The target is a DUF1330 domain-containing protein from an unclassified *Mesorhizobium*.

Target sequence: MYLVQILLPCSDNRGQPFAQEDFDRVKEELASRFEGVTAYLQAPADGLWKKGAESNADKIVIFEVMANEVDLSDWRGRRIALERWFRQEKVVIRYMPITLV
Starting binder sequence: SDYDEIFLLFRNNKLIMVADSLEEVEKELGKDVELEEKDGDENRLVGKVEIDGVKYTVAVWRRPR

The two are predicted to dock like this:
Amino acid sequence: MYLVQILLPCSDNRGQPFAQEDFDRVKEELASRFEGVTAYLQAPADGLWKKGAESNADKIVIFEVMANEVDLSDWRGRRIALERWFRQEKVVIRYMPITLV
Amino acid sequence: SDYDEIFLLFRNNKLIMVADSLEEVEKELGKDVELEEKDGDENRLVGKVEIDGVKYTVAVWRRPR
Repeated sequence: MYLVQILLPCSDNRGQPFAQEDFDRVKEELASRFEGVTAYLQAPADGLWKKGAESNADKIVIFEVMANEVDLSDWRGRRIALERWFRQEKVVIRYMPITLV
Repeated sequence: SDYDEIFLLFRNNKLIMVADSLEEVEKELGKDVELEEKDGDENRLVGKVEIDGVKYTVAVWRRPR
């Protein structure tokens, strides 16, 4: 079994925040295919949240899915779709083997 | 158009193509695809077609500019 992580920015390259709806589409697409879809916000620990909404430049959203197998052509296609949708030159998708207890 | 949009082509639930227009997807399939709103949402369109027993789904993500 594998854990797949997708790392997405909270804001575009001009500093404009993406709408929650943009992330909801990602979650819905993943949930149509995979079980156990989780999304969470990851930000630097230096108290960036205390500085207000304009401090989103360093924040990322992480989507996690669990999968029995990893089809690389499928995930590369998904990476390309996300790069276009979020206007990124590079979206990180990574995976690691996991064991459930 | 007044939208940012992308077209996603799935074959048996695997994403095989990302396009900027429905025409590109239809050329790839060799067949026209009828799109319908998903759950009444004008920003989410879906079309399904089966060719020689293979199921294809076209998903359109769009948002106002």

None of the effects described here has been tested experimentally: structures and outcomes alike are predictions from computational models.

## Leucine 15 to isoleucine

The mutation leucine 15 to isoleucine, in the binder's second strand, ranked far better than the starting design and became the baseline. The model could not place the starting design on the target with any confidence, so Leu15 had no reliable contacts to compare. In the variant, the backbone of Ile15 hydrogen-bonded to target Asp74, and its side chain lay against target Gly77 and Arg78. Both residues are greasy and equal in size. Isoleucine's branching next to the backbone generally suits strands, which may have helped, though the contacts cannot confirm it.

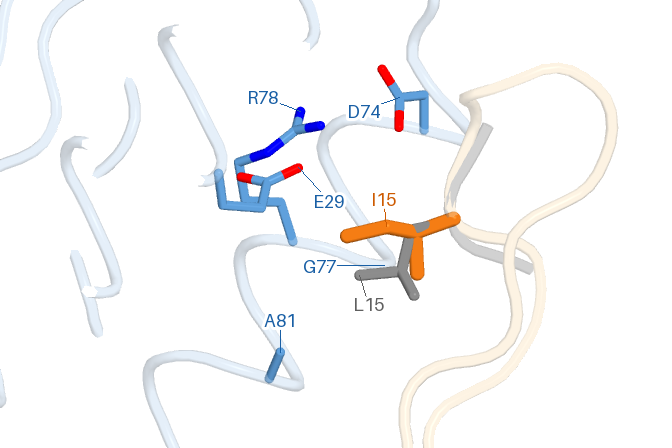
Close-up of leucine 15 to isoleucine, with the old side chain in gray, the new one in orange and target residues, including Asp74, Gly77 and Arg78, in blue. The close-ups each come from a single predicted structure, whose polar contacts are dashed; a bond that most other predictions lack is treated as absent in the text.

## Arginine 44 to glycine

Replacing arginine 44 with glycine, in the third strand, was predicted to be severely damaging, and the baseline kept its arginine. Arg44 had formed a salt bridge with target Glu28 while lying against target Arg25, whose like charge was an unfavorable neighbor. Glycine removed the whole side chain, and the model no longer found a dependable docked arrangement. The likely reason is that the lost contacts mattered more than the relief from repulsion.

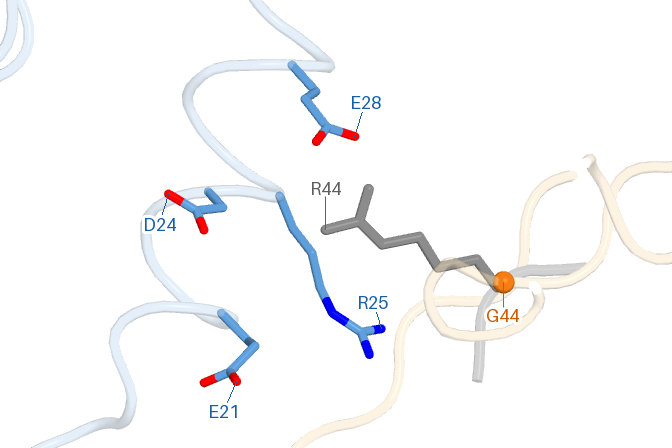
Close-up of arginine 44 to glycine, with the variant laid onto the earlier design's pose, near target Arg25 and Glu28.

## Aspartate 4 to glutamate

Aspartate 4 to glutamate, in the first strand, ranked far worse, so Asp4 stayed in the baseline. Asp4 had made a salt bridge with target Arg87. Glutamate carries the same negative charge on a side chain one carbon longer, yet the variant had no reliable placement on the target. Charge alone was evidently not enough; the extra length may have fitted poorly, but the contacts do not show how.

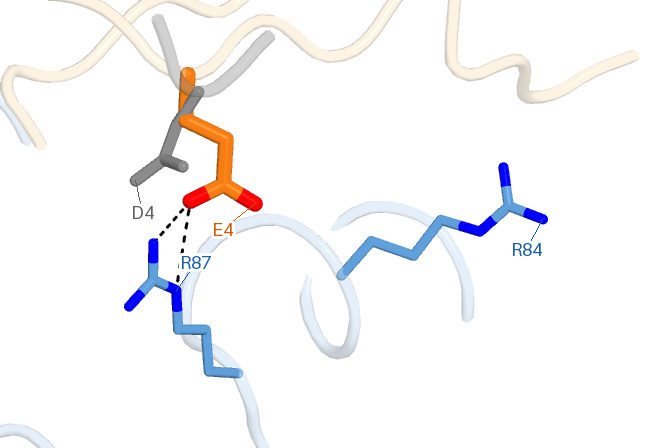
Close-up of aspartate 4 to glutamate, near target Arg84 and Arg87.

## Arginine 44 to tyrosine

With arginine 44 to tyrosine, the same third-strand position was predicted to bind better, and the mutation was carried into the baseline. Tyr44 lay against target Arg25 and Glu28. It gave up the salt bridge with Glu28 but also removed the positive charge beside Arg25. Elsewhere, binder Asp41 gained a salt bridge with Arg25, while the backbone of binder Arg62 lost its hydrogen bond to that residue. A plausible reading is that an uncharged aromatic ring kept the contact surface without the repulsion.

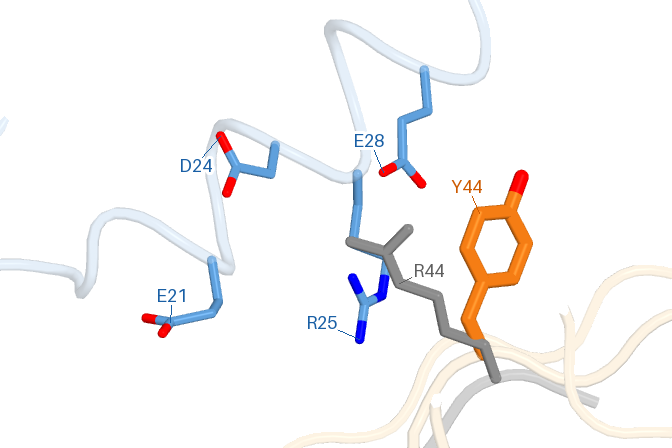
Close-up of arginine 44 to tyrosine, near target Arg25 and Glu28.

## Threonine 57 to glutamate

Threonine 57 to glutamate, in the fourth strand, was predicted to impair binding severely, and the baseline was unchanged. Thr57 had no lasting contact with the target, so no interaction was there to be lost. Even so, the glutamate variant could not be docked with confidence. The mutation exchanged a small, neutral side chain for a longer, negatively charged one, but the contacts leave the size of the effect unexplained.

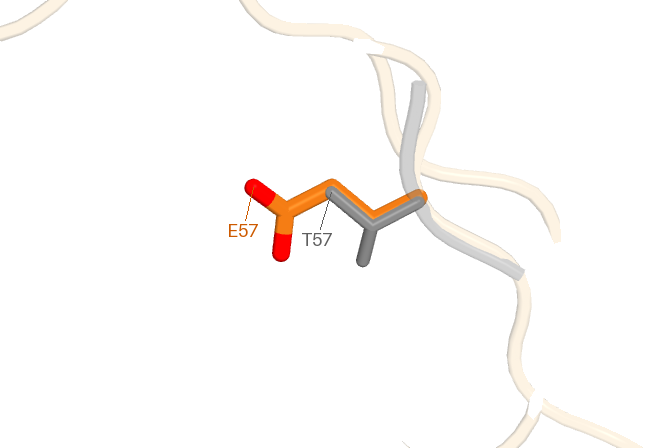
Close-up of threonine 57 to glutamate, with the variant laid onto the earlier design's pose; no target residue is close enough to be drawn.

## Tyrosine 44 to glutamate

The mutation tyrosine 44 to glutamate ranked far worse, and Tyr44 remained in the baseline. The tyrosine ring had rested against target Arg25 and Glu28. Glutamate could in principle attract Arg25, but it would also bring a negative charge towards Glu28, and it has no ring. The model gave this variant no trustworthy pose. Loss of the aromatic surface, together with the unfavorable charge near Glu28, is a reasonable inference.

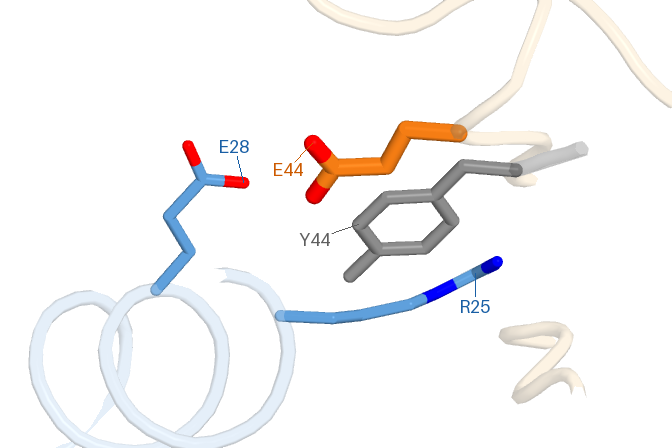
Close-up of tyrosine 44 to glutamate, near target Arg25 and Glu28.

## Phenylalanine 10 to tyrosine

Phenylalanine 10 to tyrosine, in the first strand, was predicted to be highly advantageous and joined the baseline. Phe10 had lain against target Glu29. Tyr10 kept that contact, added a hydrogen bond to Glu29 and reached target Arg33. Elsewhere, binder Leu8 came to rest on target Ala81, and binder Lys14 formed a salt bridge with target Glu69. The added hydroxyl probably helped by giving the ring a polar partner among charged residues, though the other gains may have contributed.

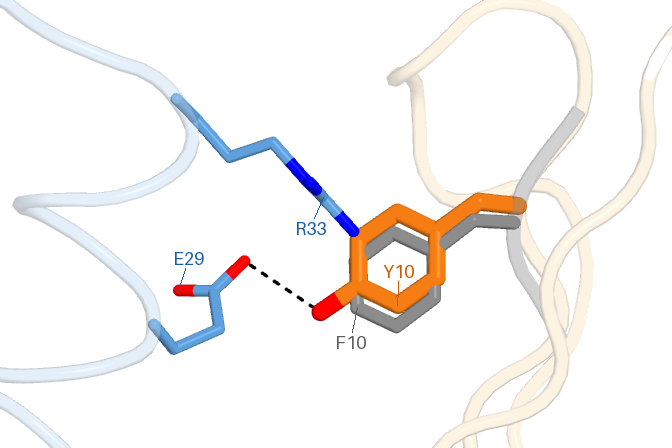
Close-up of phenylalanine 10 to tyrosine, near target Glu29 and Arg33.

## Isoleucine 6 to leucine

Changing isoleucine 6 to leucine, in the first strand, made almost no difference to the ranking, and the baseline kept isoleucine. Ile6 sat against target Ala81 and Trp85. Leu6 held both contacts and also touched target Arg84. The two side chains are equally greasy and the same size, which fits the prediction that the exchange was tolerated; the additional contact brought no clear benefit.

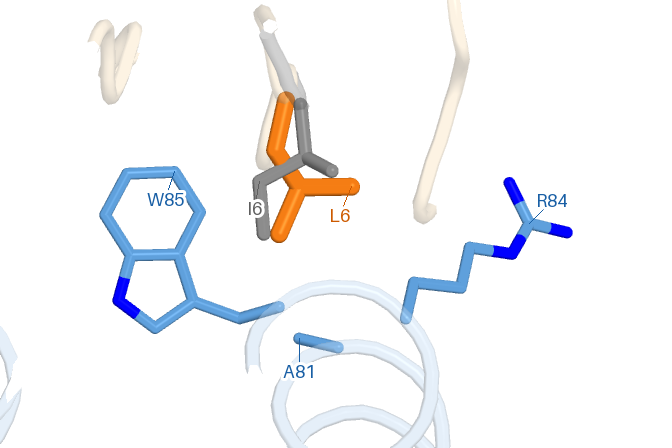
Close-up of isoleucine 6 to leucine, near target Ala81, Arg84 and Trp85.

## Arginine 63 to leucine

Arginine 63 to leucine, in the fourth strand, was predicted to bind far worse, so the arginine was retained. Arg63 had made a salt bridge with target Asp22, and its side chain had hydrogen-bonded to the backbone of target Trp85 while lying against that residue. Leu63 preserved only the contact with Trp85. The salt bridge between binder Asp4 and target Arg87 also disappeared, and binder Arg65 moved close to the like charge of Arg87. Leucine's inability to replace the charged and polar contacts probably accounts for much of the loss.

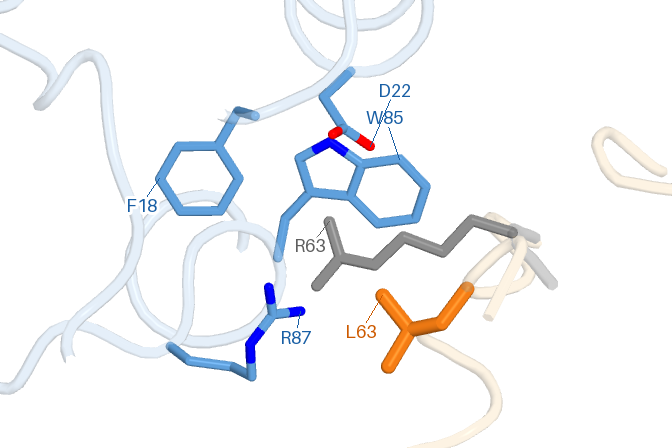
Close-up of arginine 63 to leucine, near target Asp22, Trp85 and Arg87.

## Tyrosine 10 to tryptophan

Tyrosine 10 to tryptophan ranked far worse, and Tyr10 stayed in the baseline. Tyr10 had hydrogen-bonded to target Glu29 and lain against both Glu29 and Arg33. Tryptophan is also aromatic, but it is bulkier and lacks tyrosine's hydroxyl. The model reached no convincing docked position for it. Too much bulk, loss of the hydroxyl, or both could be responsible.

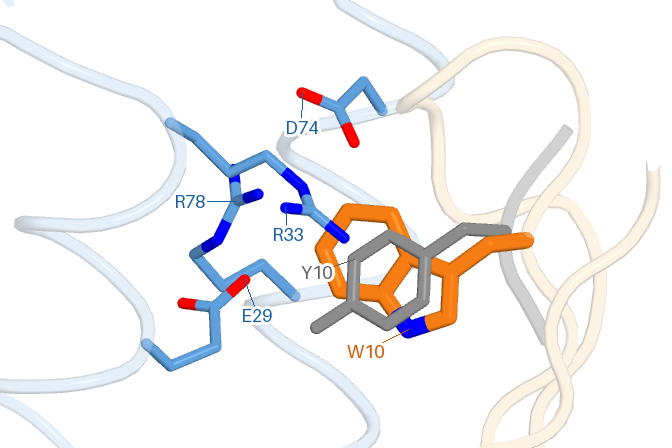
Close-up of tyrosine 10 to tryptophan, near target Glu29 and Arg33.

## Valine 18 to phenylalanine

Valine 18 to phenylalanine, in the second strand, was predicted to bind worse, and valine was kept. Val18 touched target Ile80, Ala81 and Arg84, and its backbone hydrogen-bonded to Arg84. Phe18 retained all of these interactions, but binder Leu8 lost its contact with Ala81. The larger ring may have disturbed the neighboring packing, since its own contacts showed no loss.

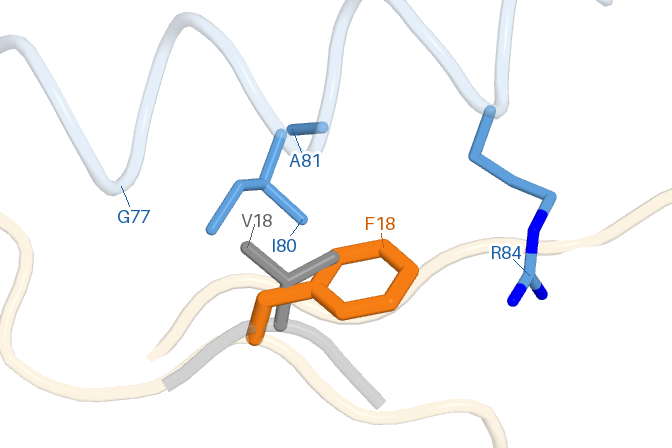
Close-up of valine 18 to phenylalanine, near target Ile80, Ala81 and Arg84.

## Tryptophan 61 to asparagine

Tryptophan 61 to asparagine, in the fourth strand, was predicted to be severely damaging, leaving the baseline as it was. Trp61 had spread across target Arg25, Glu29, Leu82 and Trp85; Asn61 reached only Arg25 and Trp85. Three contacts elsewhere also vanished: binder Leu8 with Ala81, Lys14 with Glu69, and Tyr44 with Glu28. A small polar side chain probably could not replace the broad aromatic surface.

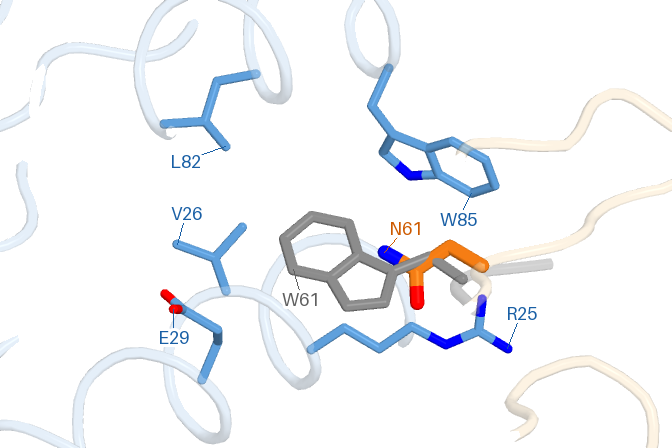
Close-up of tryptophan 61 to asparagine, near target Arg25, Glu29, Leu82 and Trp85.

## Aspartate 20 to valine

Aspartate 20 to valine, in a binder loop, ranked about level with the baseline, which kept the aspartate. Asp20 had formed a salt bridge with target Arg84, whereas Val20 made only slight contact with that residue. The prediction that this loss was tolerated suggests that the salt bridge contributed little overall, perhaps because other binder residues still engaged Arg84.

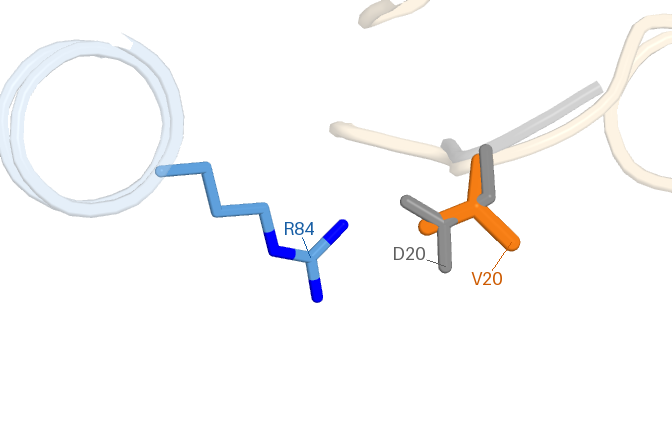
Close-up of aspartate 20 to valine, near target Arg84.

## Tyrosine 10 to isoleucine

Tyrosine 10 to isoleucine was predicted to impair binding severely, and Tyr10 was again retained. Ile10 had no lasting target contact, so the interactions with Glu29 and Arg33 were gone. Leu8 also lost Ala81, and Lys14 lost Glu69. New contacts, a hydrogen bond from the backbone of binder Asn13 to Arg33 and Arg63 lying against Asp22, did not compensate. Isoleucine offers neither a ring nor a polar group to these charged target residues.

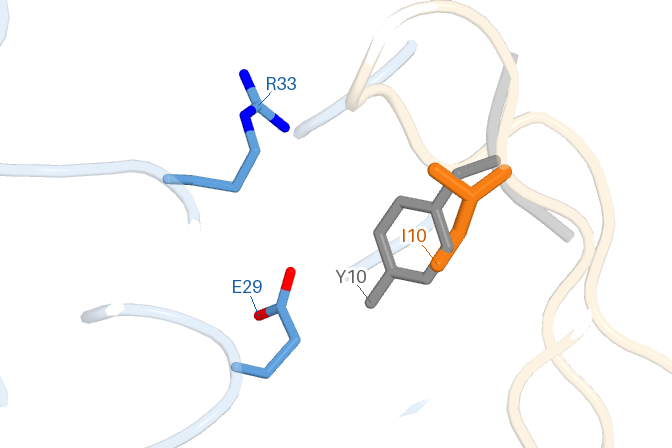
Close-up of tyrosine 10 to isoleucine, near target Glu29 and Arg33.

## Alanine 19 to glycine

Alanine 19 to glycine, in the second strand, was predicted to be tolerated, with essentially no change in rank; the baseline kept alanine. Both residues made only marginal contact with target Arg84. Removing one methyl group from the edge of the interface would be expected to matter little, in line with the prediction.

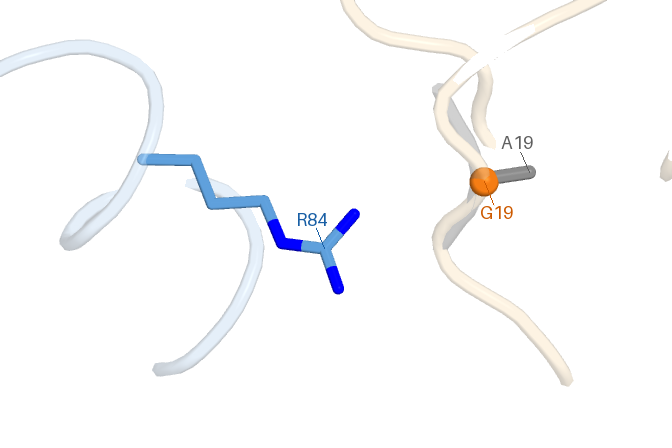
Close-up of alanine 19 to glycine, near target Arg84.

## Tyrosine 10 to alanine

Tyrosine 10 to alanine ranked worse, though not by the large margin seen with isoleucine or tryptophan, and the baseline was unchanged. Ala10 made no lasting target contact, so the hydrogen bond to Glu29 and the packing against Glu29 and Arg33 were lost. The same new contacts by Asn13 and Arg63 appeared as with isoleucine. This time, however, the Leu8 and Lys14 contacts were not lost, which may explain the milder penalty.

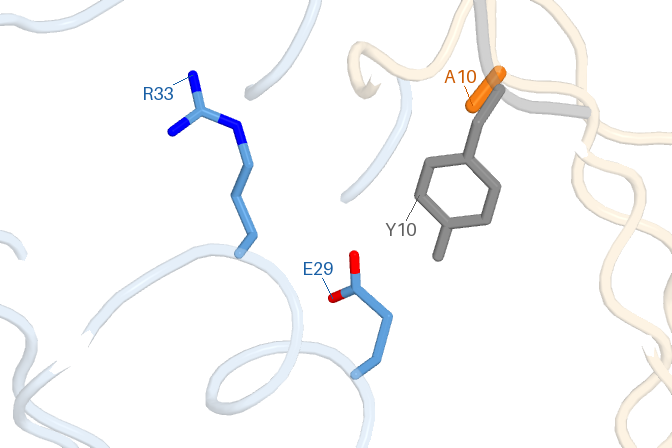
Close-up of tyrosine 10 to alanine, near target Glu29 and Arg33.

## Leucine 8 to glutamate

Leucine 8 to glutamate, in the first strand, was predicted to bind far worse, and Leu8 was kept. Glu8 still lay against target Ala81, as leucine had. Elsewhere, Lys14 lost its salt bridge with Glu69, the backbone of Asn43 lost its hydrogen bond to Arg25, and Tyr44 no longer touched Glu28. A charged side chain is a poor match for the small, nonpolar Ala81, which may be part of the reason.

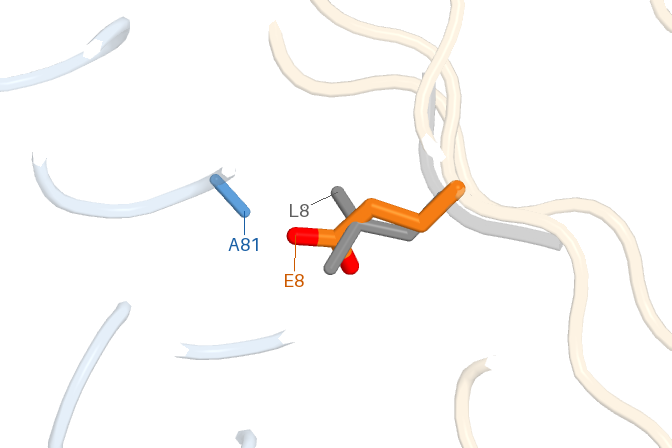
Close-up of leucine 8 to glutamate, near target Ala81.

## Final design

The best-ranked design carried three mutations: leucine 15 to isoleucine, arginine 44 to tyrosine and phenylalanine 10 to tyrosine. It ranked far better than the starting design, with a confidently predicted interface.

Final binder sequence: SDYDEIFLLYRNNKIIMVADSLEEVEKELGKDVELEEKDGDENYLVGKVEIDGVKYTVAVWRRPR

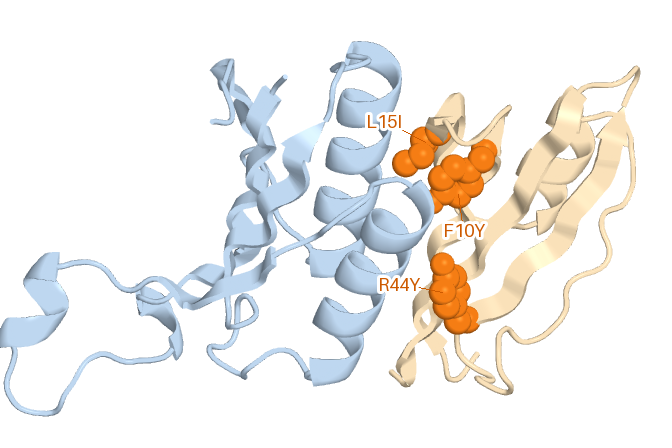
The whole final complex, with the target in pale blue, the binder in pale orange and the side chains that differ from the start shown as orange spheres.

## What this target favors

The predictions favor a binder whose strands combine greasy and aromatic surface with well-placed charges. Position 10 carried much of the interface: tyrosine, with both a ring and a hydroxyl facing Glu29 and Arg33, outranked phenylalanine, tryptophan, isoleucine and alanine. Position 44 favored tyrosine beside Arg25 and Glu28, over arginine, glycine or glutamate. At position 61, broad tryptophan was strongly preferred to asparagine.

Near Ala81, the predictions favor modest greasy side chains: leucine at 8, valine at 18, and either isoleucine or leucine at 6. Isoleucine suited position 15, although the reason remains uncertain. Among charged positions, Arg63 opposite Asp22 and Asp4 opposite Arg87 appeared important, and even lengthening Asp4 to glutamate was heavily penalized. Asp20 and Ala19, near Arg84, looked more replaceable.

The changes to avoid are a negative charge at positions 8 or 44, excess bulk at 18, and the loss of polar contacts at 10 or 63. Glutamate at 57 is also best avoided, even though the contacts do not reveal why.